# Nanobody substitutions against a RelE/ParE family toxin

The target is a type II toxin-antitoxin system RelE/ParE family toxin from Campylobacterales.

Target sequence: MYRLEIADYAKSIIAKQNPKNQRLLQSKLDDLEQGNFSGDKALKGRHKGKFRKRAGDFRIIYLKSEEVLLVCVIHIGHRKDIYKD

Starting nanobody, numbered sequentially along the chain: QVQLQESGGGSVQAGGSLRLSCVASGSISSIDIMDWYRQAPGKQRELVAGILFNDSTYYGDFVKGRFTISRDNAKNTVYLQMDSLKPEDTAVYYCAAIDFSGGYSGRVYWGHGTQVTVSS

All structures here were modeled rather than measured, so every effect on binding should be read as a prediction.

## CDR3 and the target's S65–L70 stretch

The first mutant, V108R, replaced a CDR3 valine that rested against target E67. For this binder, the substitution was predicted to hinder binding severely. Arginine might seem a natural partner for glutamate, but no reliable docking emerged, perhaps because the site could not accommodate so long a side chain.

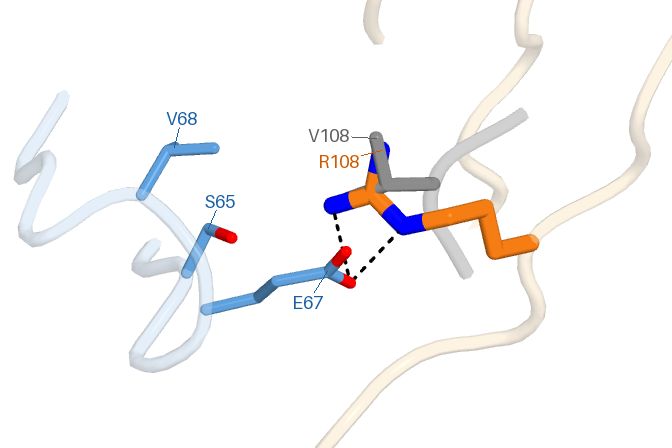
V108R near target S65, E67 and V68, with the old side chain in gray, the new one in orange and target residues in blue. Throughout, dashed lines are the polar contacts of just the one model drawn; some don't hold up in repeat predictions, and the text doesn't count them.

I98L changed a CDR3 residue that only grazed target V68 and L70. Predicted recognition of the target was better, and this became the working design. Leucine also brushed target S65, and binder I33 gained contact with target C72. Moving the branch point away from the backbone may have let the surrounding loops settle more closely.

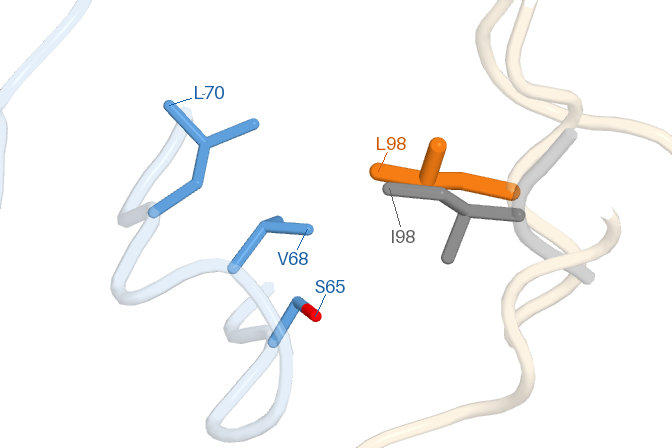
I98L beside target S65, V68 and L70.

## The CDR2 and CDR3 flanks of the interface

In CDR2, Y58W replaced a tyrosine lying against target E5 and C72. Modeled binding was much stronger, and the tryptophan was carried forward. Its partners were unchanged, so the likely gain was that the broader indole covered the same patch of target strands more fully.

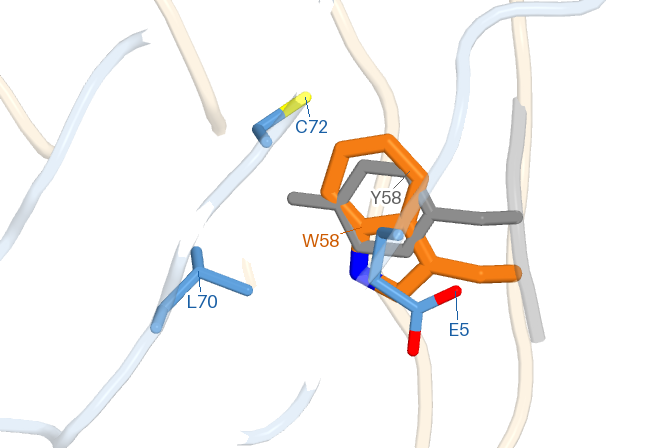
Y58W with target E5, L70 and C72.

W58K then put a lysine in place of that ring over target E5 and C72. The predicted bond with the target was far weaker than in the working design. Lysine kept E5 but lost C72, while binder I33 and L52 also left C72, and L52 moved from target I74 to E5. New hydrogen bonds, from binder R45 to the target E67 backbone and from binder N54 to target D8, did not compensate. A complementary charge was apparently no replacement for a broad nonpolar surface.

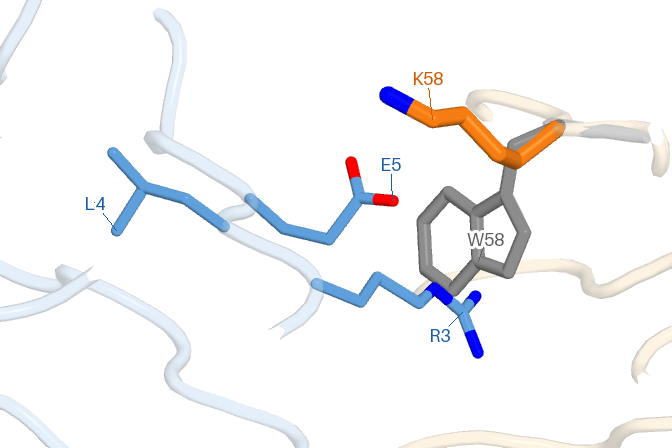
W58K with target R3, L4 and E5, the old binder superposed on the new pose.

Over in CDR3, F100T removed a ring that lay across target L63, K64 and S65. This form was predicted to perform worse than the working design. Threonine reached only L63, although binder I33 gained contact with that leucine and binder S105 hydrogen-bonded to the target E66 backbone. The small, polar side chain probably covered too little of the strand.

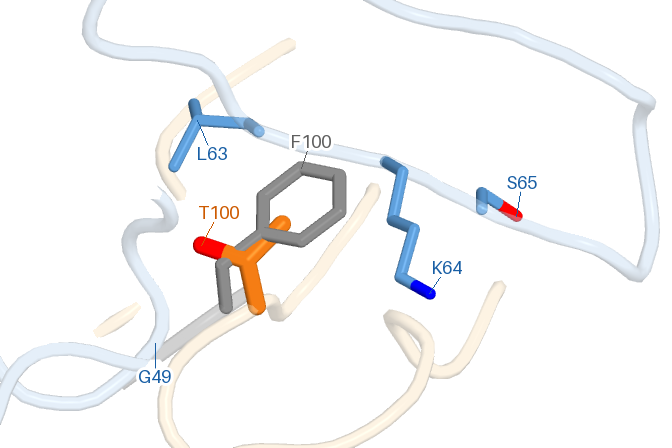
F100T among target G49, L63, K64 and S65.

W58H offered a different ring to target E5 and C72, the tryptophan's partners. It was predicted to hinder binding greatly. Histidine touched target R3 and hydrogen-bonded to E5, but gave up C72. Binder L52 lost target I74, and binder S56 lost both target A7 and its hydrogen bond to the D8 backbone. As with lysine, CDR2 seemed to loosen without a large ring reaching C72.

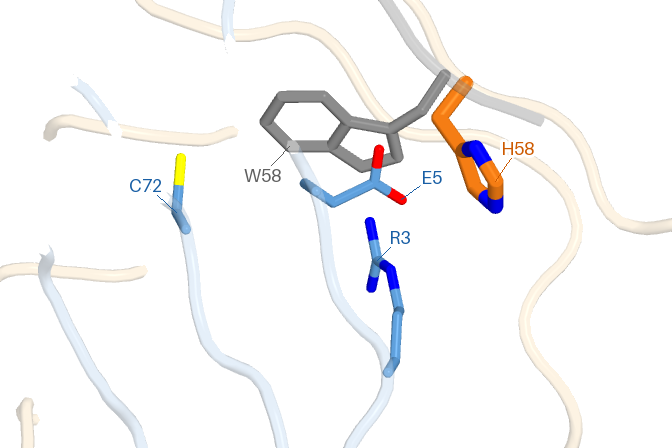
W58H with target R3, E5 and C72.

V108F exchanged the CDR3 valine next to target E67 for an aromatic residue. In this mutant, computed recognition of the target was far poorer, and the complex could not be placed with confidence. Since a nonpolar ring fared as badly as arginine, size looked a likelier problem than charge.

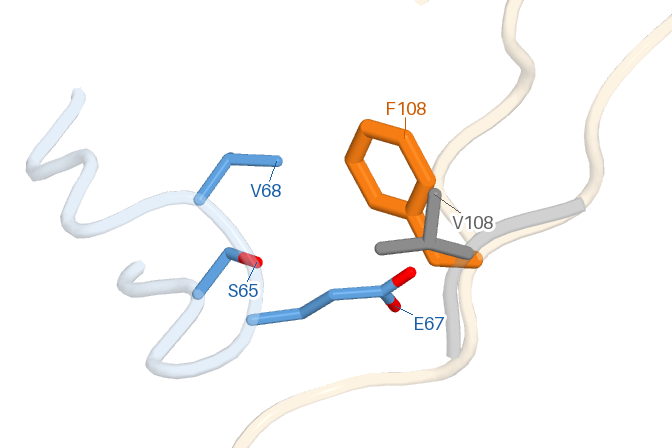
V108F near target S65, E67 and V68.

Y59N altered a CDR2 residue whose backbone hydrogen-bonded to target R3. Predicted binding was weaker. Asparagine made no persistent contact with the target. Because the lost bond came from the main chain, the tyrosine may have served indirectly, holding this segment in position.

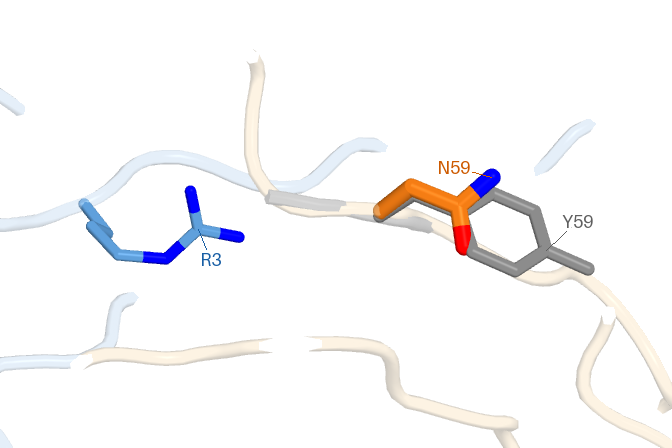
Y59N and target R3.

## CDR1 and CDR3 across the target's sheet and loops

D32M replaced a CDR1 aspartate that leaned on target L63. The modeled bond with the target was about as strong as in the working design, which kept its aspartate. Methionine touched the same leucine, and binder S105 gained a hydrogen bond to the target E66 backbone. A more hydrophobic partner for L63 brought no clear benefit, suggesting a tolerant position.

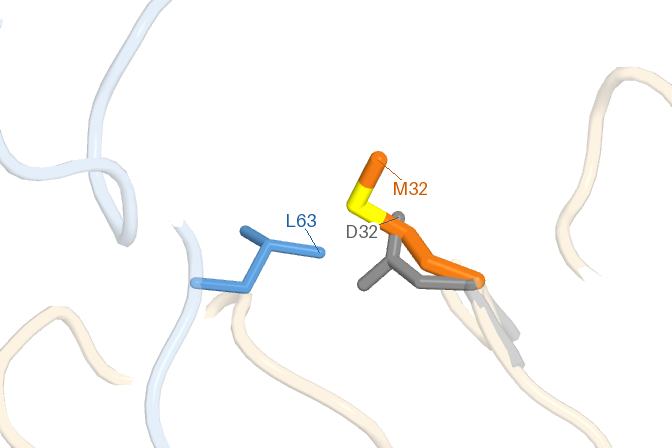
D32M beside target L63.

L98V shortened the CDR3 leucine that lightly touched target S65, V68 and L70. This form was predicted to perform far worse than the working design, and it gave no dependable model of the complex. Valine branches next to the backbone, like the original isoleucine, but is a carbon smaller. Such light contacts hardly explained the loss, so the leucine may have been filling space that supported the binder's loops.

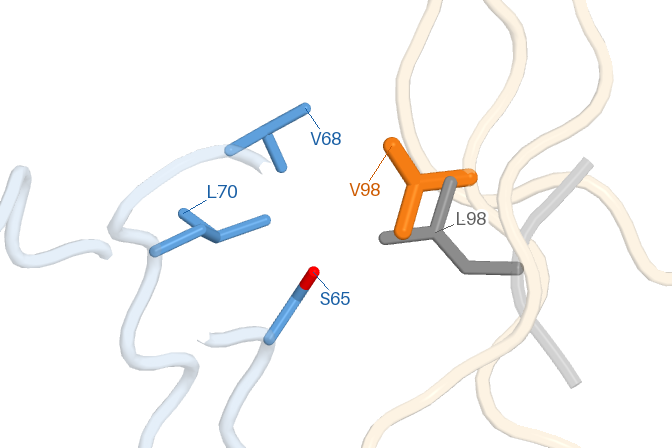
L98V beside target S65, V68 and L70.

D35W changed a CDR1 aspartate that just reached target L70. For this binder, it was predicted to hinder binding severely. No convincing bound arrangement was found. Despite the hydrophobic neighbor, an indole was probably too bulky for this spot.

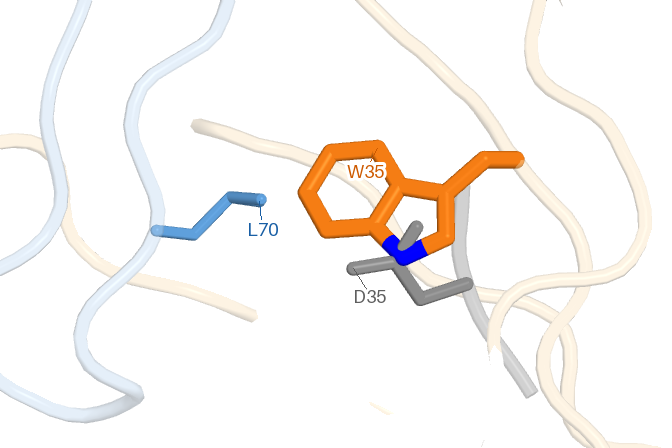
D35W and target L70.

V108L added a single carbon to the CDR3 valine against target E67. Predicted recognition was far poorer. Leucine still touched E67, but binder framework residue W110 lost its hydrogen bond to that glutamate, and binder Y104 picked up target L43 and K48. Even this small enlargement seemed to displace CDR3, in keeping with the arginine and phenylalanine results.

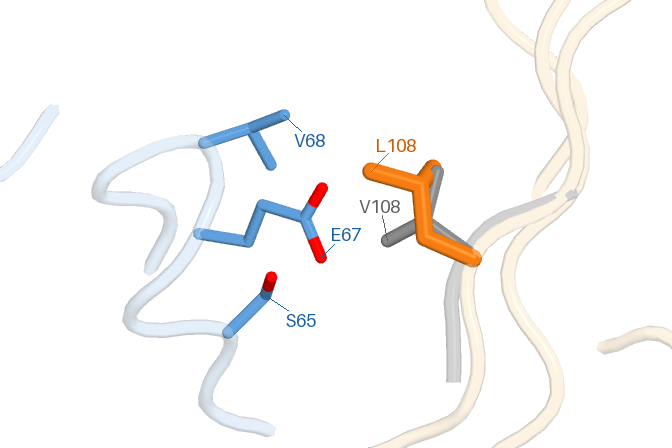
V108L near target S65, E67 and V68.

F100L placed an aliphatic side chain where the CDR3 phenylalanine spanned target L63, K64 and S65. Computed binding was much weaker. Leucine kept all of those partners, so the contacts did not explain the drop. The flat face of the ring may have fitted the strand in a way a branched chain could not.

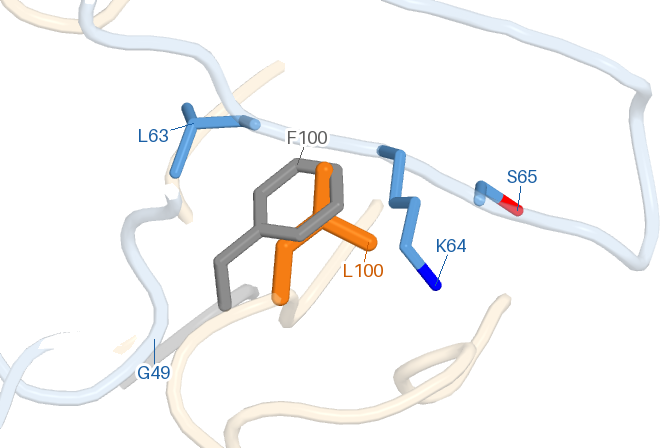
F100L among target G49, L63, K64 and S65.

S101A removed the hydroxyl from a CDR3 serine at the fringe of target K48. The predicted bond with the target was about as strong as before, and the substitution was not kept. Alanine skimmed K48 in the same way, and binder V108 gained contact with target V68. The hydroxyl appeared to contribute little.

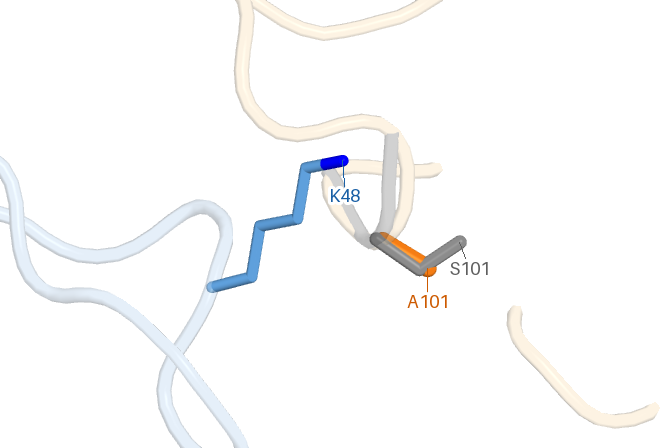
S101A and target K48.

D35E lengthened the CDR1 aspartate that grazed target L70. This form was predicted to perform better than the working design and took its place. Glutamate formed a salt bridge with target R3. The extra methylene probably brought the carboxylate within reach of the arginine without the bulk of tryptophan.

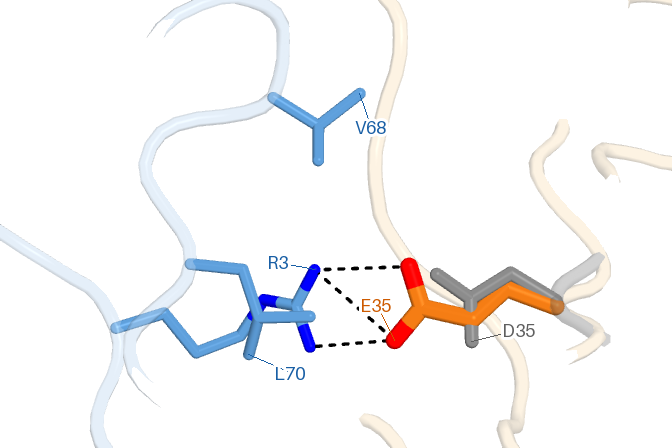
D35E with target R3, V68 and L70.

F100I put isoleucine in place of the CDR3 ring over target L63, K64 and S65. It was predicted to hinder binding. Like threonine, isoleucine held only L63, again suggesting that this surface preferred a ring. The contacts did not reveal why both lost less than leucine, which had kept more partners.

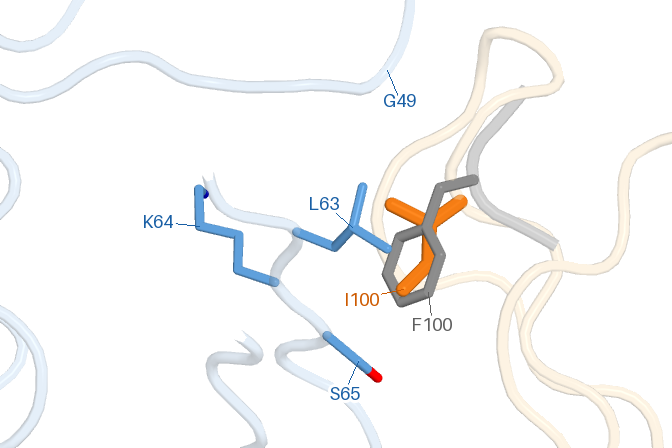
F100I among target G49, L63, K64 and S65.

## The assembled interface

The best design overall was D35E/Y58W/I98L. It was predicted to bind far better than the starting nanobody, with a confidently modeled interface.

Its sequence: QVQLQESGGGSVQAGGSLRLSCVASGSISSIDIMEWYRQAPGKQRELVAGILFNDSTWYGDFVKGRFTISRDNAKNTVYLQMDSLKPEDTAVYYCAALDFSGGYSGRVYWGHGTQVTVSS

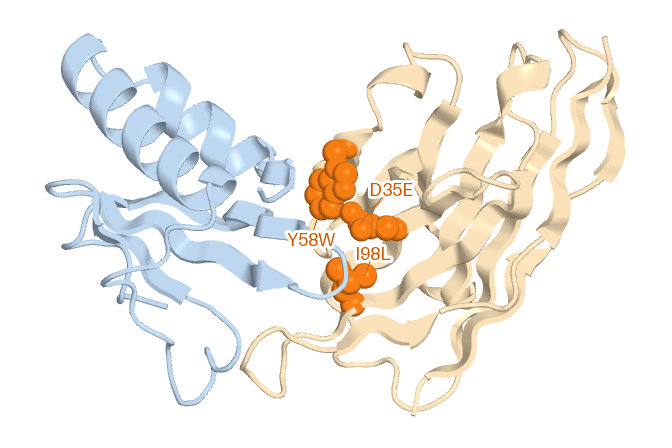
The whole final complex, with the target in pale blue, the binder in pale orange and side chains that differ from the start as orange spheres.

## What this target wants from a binder

The predictions favored broad, well-fitted cover of the target's strands. At binder position 58 that meant a large aromatic over target E5 and C72, with tryptophan well ahead of tyrosine. Binder I33, L52 and F53 completed the nonpolar patch over target C72 and I74. At binder position 100, phenylalanine across target L63, K64 and S65 outperformed every replacement tried.

Elsewhere, exact size and shape seemed to matter. The models preferred glutamate at binder position 35 to reach target R3, leucine at 98, and a compact valine at 108, where it left W110 hydrogen-bonded to target E67. Binder Y59 was worth keeping, while positions 32 and 101 each tolerated the one change tested.

The predictions argued against enlarging binder residue 108, shrinking 98, putting a bulky ring at 35, or giving up the phenylalanine at 100. They also disfavored trading nonpolar cover for a charge or hydrogen bond at 58, even with a target glutamate next door.